# Fv mutants against a Rhodobacterales DUF4142 domain-containing protein

Target, the DUF4142 domain-containing protein: MSRKTIQAGVLTLILAAAPAHARGGEGGGGGGGEGGGGQSSGLSSRTTRAVVTTLTRGFDRCGELPQVYKFDCYRHTYKLAAQKLDSNQSYAEAAKALVQVEETLTQAVKQNLDPAQAPVRKGLNYYRAVKPAAVPQVKRQAERAMQQAETVLLRSPADKQVHYARIAEAVNSNKVLLRSAMLPGAAVRLAWHLLKKAVPA

Starting Fv, numbered sequentially along each chain: VH: QVQLVESGGGVVQPGRSLRLSCAASGFKSLPAKMHWVRQAPGKGLEWVAVIRVLLGTTSYIESVKGRFTISRDNSKNTLYLQMNSLRVEDTAVYYCALKSRSGGKEYFNWGQGTLVTVSS VL: DVVMTQSPLSLAVTLGQPASISCRSTQSLLQSLDPKEINWFQQRPGQSPRRLIYKISNRDSGVPDRFSGSESGTDFTLKISRVEAEDVGLYYCMQDDHFSATFGQGTKVEIK

Computed backbone of the complex, before any changes:
């Protein structure tokens, strides 16, 4: 298990080694949470929990990917969360906020796509890499989008605030994760290497 | 139970306009997306346009951009397709289609279609 | 420019026998935003289409279990394990991109 930021030239995606048809039909259980937001089209703790769970489970899944792939994974996570809400009028503002994050990440990934790296498969989904040199820029774009979404959610009317604030907290956790990705133990080795090169800001 | 009924088709000359309507009823939750899909006589299905209902955002197949406008009247649950500068190749049966989510399930419903013929 | 290519375009099957229809996207996995958004539709003669399968392998409500979907890279497959008389008609794959969609050309299924 290498936790170093060493050149990904040895990163080989085992596309040919994977079973060509390792698919099973999805089990009868839906892909979302059990008993989530069914008949209810109003505000409910069940619906809010389903969205928050979708976001936090998605962020955990994205955390298992190399950094260049995380942004497309976040994009997909925000898409799935927004889809939990896109038929529920009481969450219209929340759905718009989450879609705005998804759309910002979509543009950032497409504009900075790395054709030299194959998409990686995680479960039934494929995630694309951004160019390593673009990571700082894409990270800033992602942070701004998440901050804007958090602000919109926290400005919600009083009758929605309890629910929207929980969603905002989940979005904020992604923003925190995004900032902290540069602090692993390997950062000490990288910092030592960079001191040798002595490039002033 | 969900019913989509298209109307407004007819015979028109090239360069003219038509407005199609799709009256939607019987769904339990707000539609997530509504589409127009067309099928030329003896040909396959071709997606034309979509509107994301809560967001209001729209997208179109390239061949109709600038000529067609998808819109929705929230008060009547009616989807529209304004078709301007019609061409012979726009001749088709036009279907309204709707995606919705309810009870943890996703639904995709189609209307019966309305025929648009563009000829001189 | 996404193209979905179906094969075969016409298929004659004996009742009770399996049928298989394939669909290939010309868009690479690098270009496709959500490549797993593959749907299959059935259009019986004189009728509007109905969805059979969404997200590659999920059966829609009321669709018999003889219909199944699968994938391998950019190849997607609809299988009918035992063709019945009511299965006659046209079958379309559709790739749903982030902002758009693309249908395959269609496959006509007939009974021998």
């Amino acid at each position: 298990m290498s936790r170093k930021t060493i050149q990904a030239g040895v990163l080989t995606l085992i596309l040919a080694a994977a079973p060509a048809h390792a698919r099973g039909g999805e089990g009868g259980g839906g892909g979302g949470g059990e008993g989530g937001g069914g008949q209810s089209s109003g505000l409910s703790s069940r619906t809010t929990r389903a969205v928050v769970t979708t976001l936090t489970r998605g962020f955990d899944r994205c955390g298992e990917l190399p950094q260049v792939y995380k942004f497309d994974c976040y994009r997909h996570t925000y898409k799935l969360a927004a889809q939990k809400l896109d038929s529920n009028q009481s969450y219209a503002e929340a759905a718009k906020a989450l879609v705005q994050v998804e759309e910002t990440l979509t543009q950032a990934v497409k504009q900075n796509l790395d054709p030299a790296q194959a998409p990686v498969r995680k479960g039934l989904n494929y995630y694309r890499a951004v160019k390593p040199a673009a990571v700082p820029q894409v990270k800033r774009q992602a942070e701004r989008a998440m901050q804007q979404a958090e602000t919109v959610l926290l400005r919600s009317p009083a009758d929605k605030q309890v629910h929207y604030a929980r969603i905002a907290e989940a979005v904020n956790s992604n923003k925190v994760l995004l900032r902290s990705a540069m602090l692993p133990g390997a950062a000490v080795r990288l910092a030592w290497h960079l001191l040798k090169k002595a490039v002033p800001a | 139970q969900v019913q989509l009924v298209e109307s407004g088709g007819g015979v028109v000359q090239p360069g003219r306009s038509l407005r199609l309507s799709c009256a939607a009823s019987g769904f339990k939750s707000l539609p997530a997306k509504m589409h127009w899909v067309r099928q030329a006589p003896g040909k396959g299905l071709e997606w034309v346009a979509v509107i994301r209902v809560l967001l209001g955002t729209t997208s179109y197949i390239e061949s109709v951009k600038g000529r067609f406008t998808i819109s929705r009247d929230n008060s009547k649950n009616t989807l529209y397709l304004q078709m301007n500068s019609l061409r012979v190749e726009d001749t088709a049966v036009y279907y309204c289609a709707l995606k919705s989510r309810s009870g943890g399930k996703e639904y995709f419903n189609w209307g019966q279609g309305t025929l648009v013929t563009v000829s001189s | 420019d996404v193209v979905m290519t179906q094969s075969p375009l016409s298929l004659a099957v004996t009742l009770g026998q399996p049928a298989s229809i394939s669909c290939r996207s010309t868009q690479s996995l690098l270009q496709s935003l959500d490549p797993k958004e593959i749907n299959w539709f059935q259009q019986r003669p004189g009728q509007s289409p109905r969805r059979l399968i969404y997200k590659i392998s999920n059966r829609d409500s009321g669709v018999p279990d003889r219909f199944s979907g699968s994938e391998s890279g950019t190849d997607f497959t609809l299988k009918i394990s035992r063709v019945e008389a009511e299965d006659v008609g046209l079958y379309y794959c559709m790739q749903d991109d982030h902002f758009s969609a693309t249908f395959g050309q269609g496959t006509k299924v007939e009974i021998k």

All structures and outcomes here are computed predictions, not measurements.

## The target's D86 loop and the R75/K79 patch

Per the model, VH R101K moves binding downward from the starting design, the first parent. In CDR-H3, the arginine forms a salt bridge with target D86, lies against Q83 and hydrogen-bonds to S87 through its backbone. Lysine touches D86 and bonds to the Q83 backbone, but loses the bridge and the S87 bond. The pose shifts, and VH L30 and L54 also lose their hold, so the cost may be spread over several contacts.

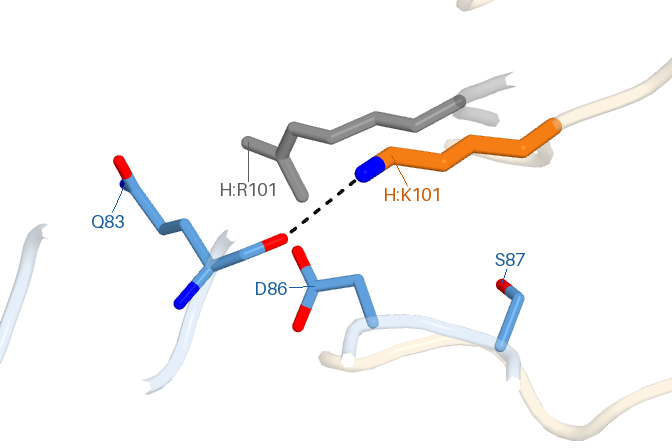
VH R101K beside target Q83, D86 and S87, with the old side chain gray, the new one orange and target residues blue. Only one of the repeated predictions is pictured each time, with dashes for its possible hydrogen bonds; some don't hold up in repeat predictions, and the text doesn't count them.

With VH L54I/VL Q31L, predicted binding deteriorates. In CDR-H2, isoleucine keeps leucine's contacts with target D86 and A92 and adds S87, while VL L31 gains a backbone hydrogen bond to target R128. However, the Fv shifts, and VH L30 and R101 let go of S87. Neither edit can be blamed alone.

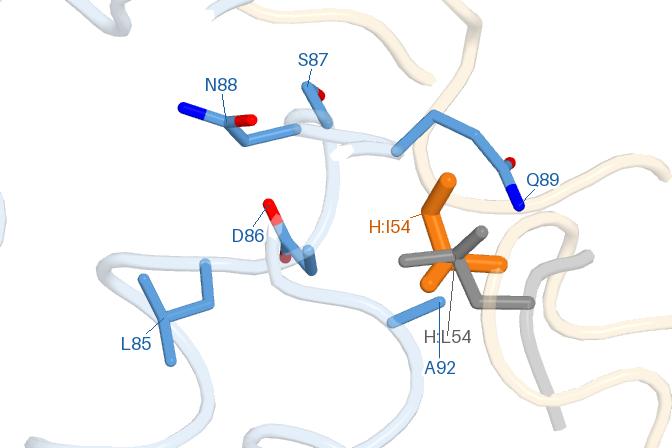
VH L54I near target D86, S87 and A92.

The predicted consequence of VL D34N is greatly weakened binding. This CDR-L1 aspartate forms salt bridges with target R75 and K79. Asparagine is similar in size but neutral, and the mutant cannot be placed confidently on the target, which suggests that the charge anchors the complex.

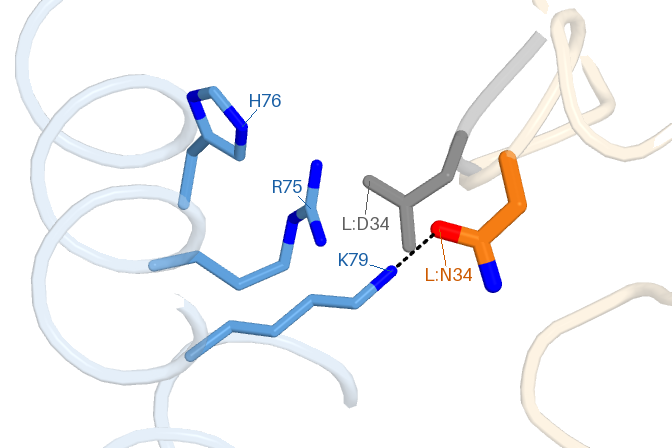
VL D34N with target R75, H76 and K79.

Consider VH G104N, which tends to leave modelled binding alone. The CDR-H3 glycine only grazes target G36, and after a shift in pose the asparagine only grazes K84. The added amide finds no firm partner, and the parent is kept.

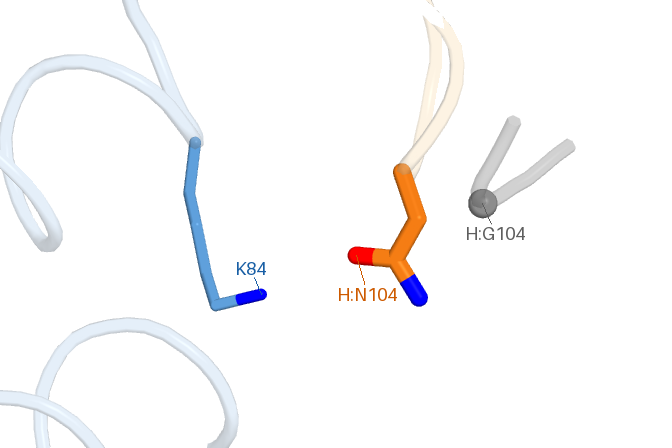
VH G104N near target K84.

Where VH A32T/L55F is made, predicted affinity slips sharply. In CDR-H1, threonine presses on target D86, which alanine only brushed. In CDR-H2, phenylalanine keeps leucine's contact with target V99 but trades K96 for A82, D86 and A95, and VH R101 loses its bond to S87. Both side chains are larger and both reach D86, so crowding is a possible cause.

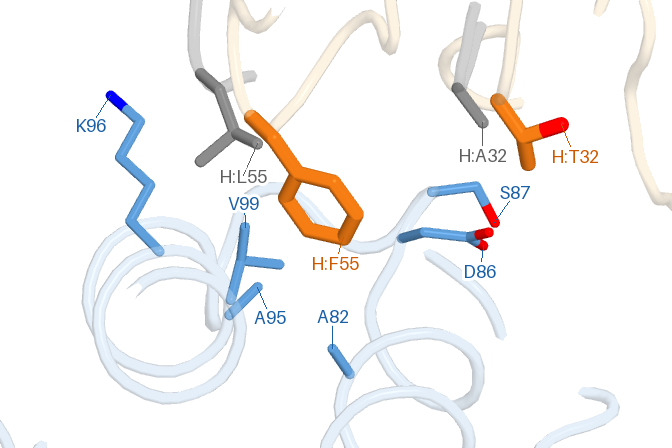
VH A32T/L55F with target A82, D86, A95, K96 and V99.

## The target's E103 helix and the surrounding loops

The VH G103N/VL H98Y mutant shows better predicted binding and becomes the parent. In CDR-L3, histidine contacted and hydrogen-bonded to target E102. The longer tyrosine lies across E102, E103 and T106 and bonds to E103. As the pose shifts, VH T57 also bonds to E103 and VH L54 moves onto V99, while VH L30 releases S87. VH residue 103, in CDR-H3, hardly meets the target in either form, so tyrosine is the likelier contributor, though it is not tested alone.

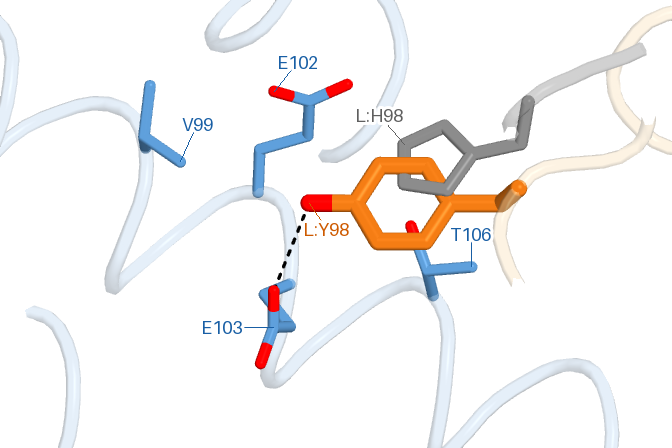
VL H98Y against target V99, E102, E103 and T106.

Modelled binding after VH L54I moves far downward. In this parent, leucine rests on target K96 and V99. The mutant adopts a different pose, with isoleucine against D86, S87, N88, Q89 and A92. The loss probably reflects this relocation from the helix to a mostly polar loop, more than any fixed dislike of isoleucine.

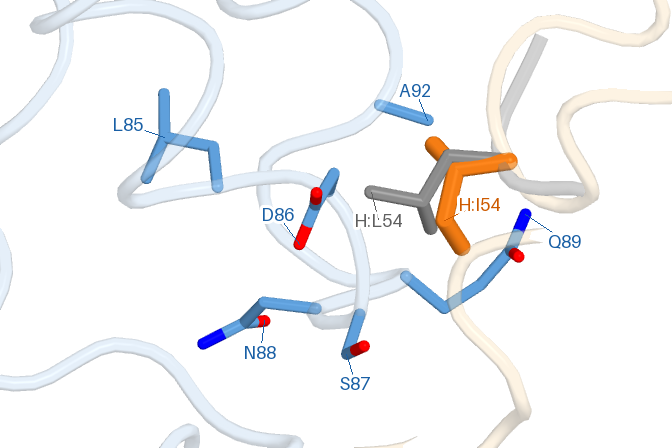
VH L54I near target D86, S87, N88, Q89 and A92, with the old binder overlaid on the new pose.

With VL Q31L, predicted binding persists essentially unchanged. Glutamine and leucine alike only skim target L113, so the greasier CDR-L1 side chain probably buries too little surface to matter. The edit is not kept.

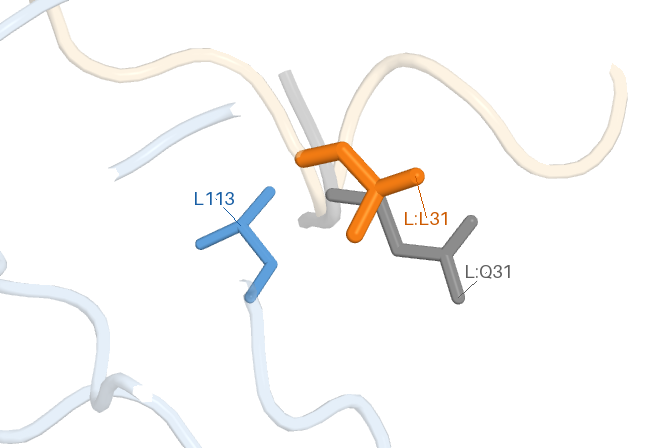
VL Q31L near target L113, with the old binder overlaid on the new pose.

VH M34E/VL Y98H results in weakened binding in the model. The restored histidine only brushes target K79 and E102, giving up tyrosine's packing and its bond to E103. VH L54 drifts from V99 toward the D86 loop. VH residue 34 has no steady target contact either way, but it usually points into the domain core, where a charge is unwelcome. Either edit could be responsible.

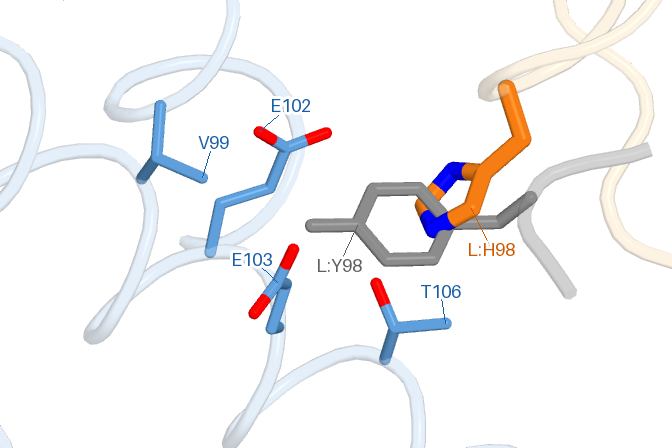
VL Y98H with target V99, E102, E103 and T106.

## CDR-H1, CDR-H2 and CDR-L3 along the helix

Consider VH P31N, which tends to improve predicted binding. The CDR-H1 proline has no steady target contact, whereas asparagine rests on target V99. Its neighbor VH L30 now lies against D86 and A92 and forms a backbone-to-backbone hydrogen bond with D86. Removing the proline ring plausibly frees the loop to settle there, outweighing losses that include the salt bridge from VH R52 to target E103. This mutant becomes the parent.

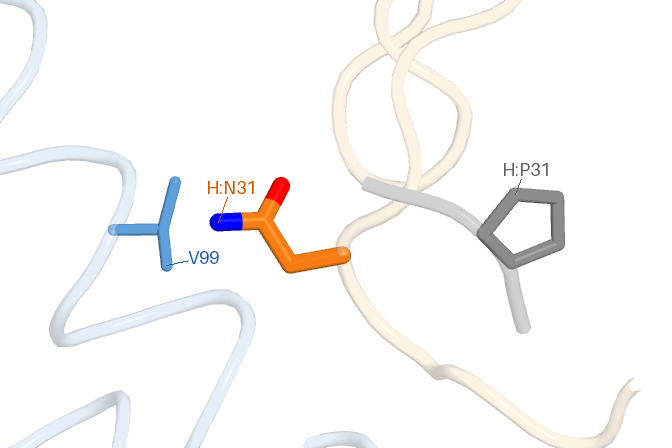
VH P31N beside target V99, with the old binder overlaid on the new pose.

Where VH L54G/VL F99Q is made, computed affinity falls steeply. VH L54 covers target A95, K96 and V99, while glycine scarcely reaches K96. VL F99, in CDR-L3, spreads over target E103, T106, Q107 and K110, while glutamine offers only a hydrogen bond to E103, and VH T57 loses its own bond there. New polar contacts apparently cannot replace the lost packing, although the share of each edit is unknown.

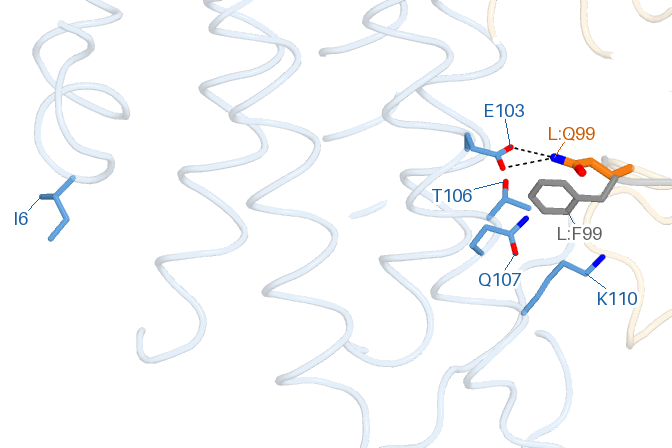
VL F99Q with target I6, E103, T106, Q107 and K110.

The VH L55F mutant shows poorer predicted binding. Leucine fits against target K96, V99, Q100 and E103, and phenylalanine keeps all but E103. The pose shifts, pulling VH L30 off D86 and VH L54 off A95, although VH R52 regains its salt bridge. Together with the earlier double mutant, this suggests that the ring is too bulky to sit here without displacing its neighbors.

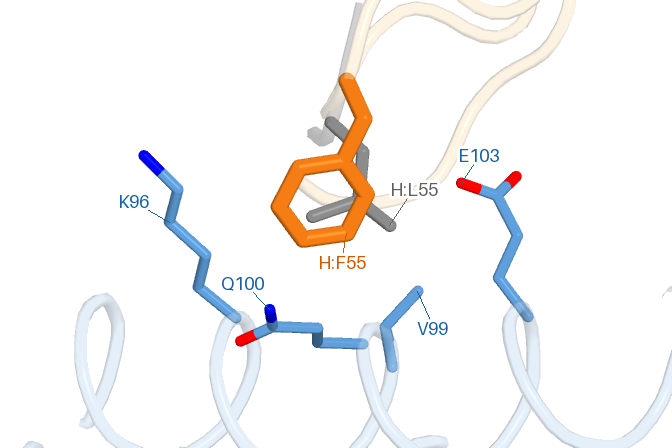
VH L55F against target K96, V99, Q100 and E103.

## CDR-H3 and the acidic residues D86, E102 and E103

Per the model, VH R101Q moves binding neither up nor down, and the parent stays. Glutamine still touches target D86 but gives up the salt bridge and the Q83 contact. VH L30 loses D86 and VH S102 its bond to S87, while VL S32 gains a backbone bond to target R128. The bridge seems dispensable in this parent. The contacts do not explain why these losses are tolerated when R101K was costly in the starting design.

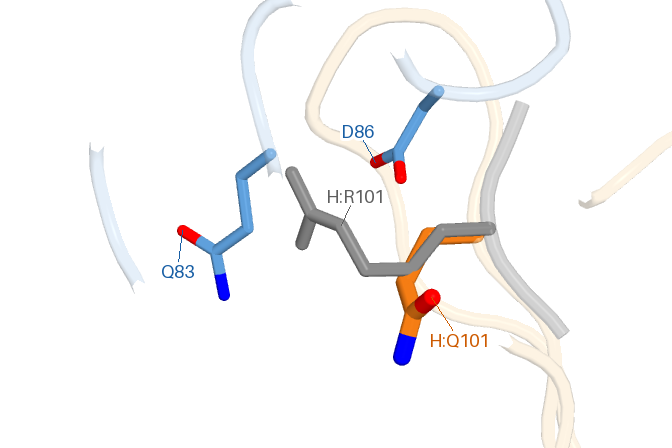
VH R101Q beside target Q83 and D86.

With VH S59D, predicted binding holds steady. Neither serine nor aspartate at this CDR-H2 position makes lasting contact with the target, so the new charge has no partner. VH L30 picks up target Q89 to no clear benefit, and the edit is dropped.

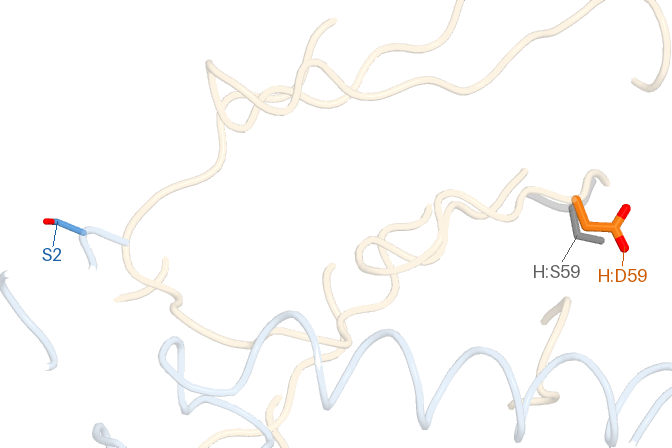
VH S59D with target S2.

The modelled consequence of VH N103G/VL Y98P is preserved binding. VH residue 103 remains at the fringe of target S87. Proline keeps only the T106 contact, losing tyrosine's hold on E102 and E103. However, VH R52 now forms a salt bridge with E102 and lies against E103, which may compensate. Tyrosine therefore appears replaceable in this setting, but the parent is retained.

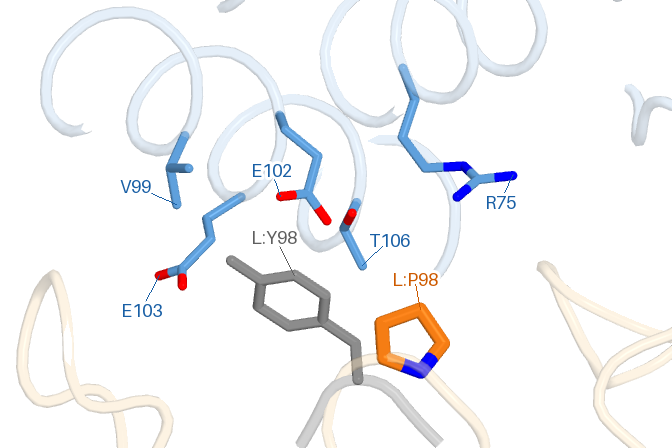
VL Y98P with target R75, V99, E102, E103 and T106.

Consider VH T57N/VL Y98R, which tends to worsen computed binding. In CDR-H2, asparagine only grazes target E103, where threonine packed and hydrogen-bonded. Arginine forms salt bridges with E102 and E103 and bonds to T106, but also comes close to the positively charged target R75. VH L55 loses K96, and VH G104 loses its backbone bond to D86. Repulsion, the missing threonine contact or both may outweigh the new bridges.

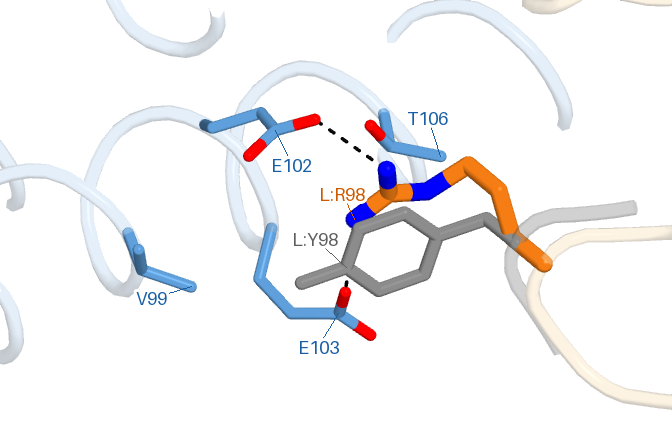
VL Y98R with target V99, E102, E103 and T106.

Where VH L54I is made in this parent, predicted affinity is preserved. Isoleucine covers target A95, K96 and V99 just as leucine does, and the pose holds. The same edit was very costly before VH P31N, so the reseated CDR-H1 may be keeping the Fv in place. With no gain, leucine stays.

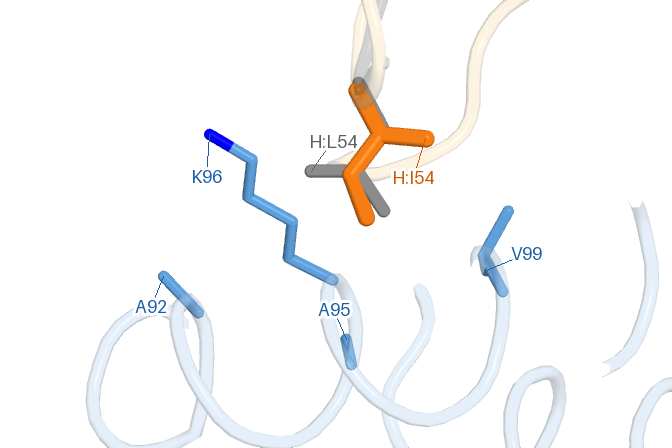
VH L54I against target A92, A95, K96 and V99.

## Final design

The best design carries VH P31N/G103N and VL H98Y. Its interface is modelled with confidence, and it is predicted to bind far better than the starting Fv.

Final sequence: VH: QVQLVESGGGVVQPGRSLRLSCAASGFKSLNAKMHWVRQAPGKGLEWVAVIRVLLGTTSYIESVKGRFTISRDNSKNTLYLQMNSLRVEDTAVYYCALKSRSNGKEYFNWGQGTLVTVSS VL: DVVMTQSPLSLAVTLGQPASISCRSTQSLLQSLDPKEINWFQQRPGQSPRRLIYKISNRDSGVPDRFSGSESGTDFTLKISRVEAEDVGLYYCMQDDYFSATFGQGTKVEIK

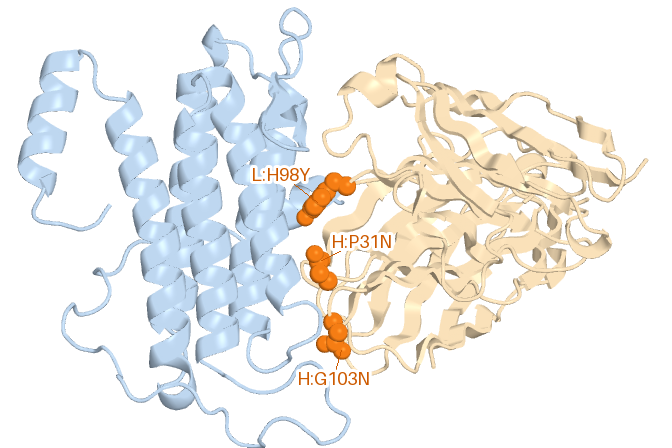
The whole final complex, with the target pale blue, the binder pale orange and side chains that differ from the start as orange spheres.

## What the target wants from a binder

The predictions favor acidic side chains facing target R75 and K79. VL D34 has the clearest support, and VL E37 also pairs with K79. Nearby, VL L33 packs between R75 and the helix, and VL D97 pairs with target K110.

Along the helix from target A95 to K110, they favor close packing. Medium-sized aliphatic residues suit VH 54 and 55, with isoleucine tolerated at 54 only in the final background. Phenylalanine at VL 99, threonine at VH 57 and tyrosine at VL 98 complete this surface, although the evidence for them comes from double mutants, and proline is tolerated at VL 98 alongside VH N103G.

At the target's D86 loop, they favor asparagine over proline at VH 31, which appears to let VH L30 bond to the target backbone. VH 101 accepts arginine or, in the final background, glutamine. The edits tried at VH 59, VH 104 and, on its own, VL 31 make little difference.

The predictions argue against neutralizing VL D34, placing phenylalanine at VH 55, or stripping the side chains that pack at VH 54 and VL 99 together. Lysine at VH 101 and a positive charge near target R75 also call for caution.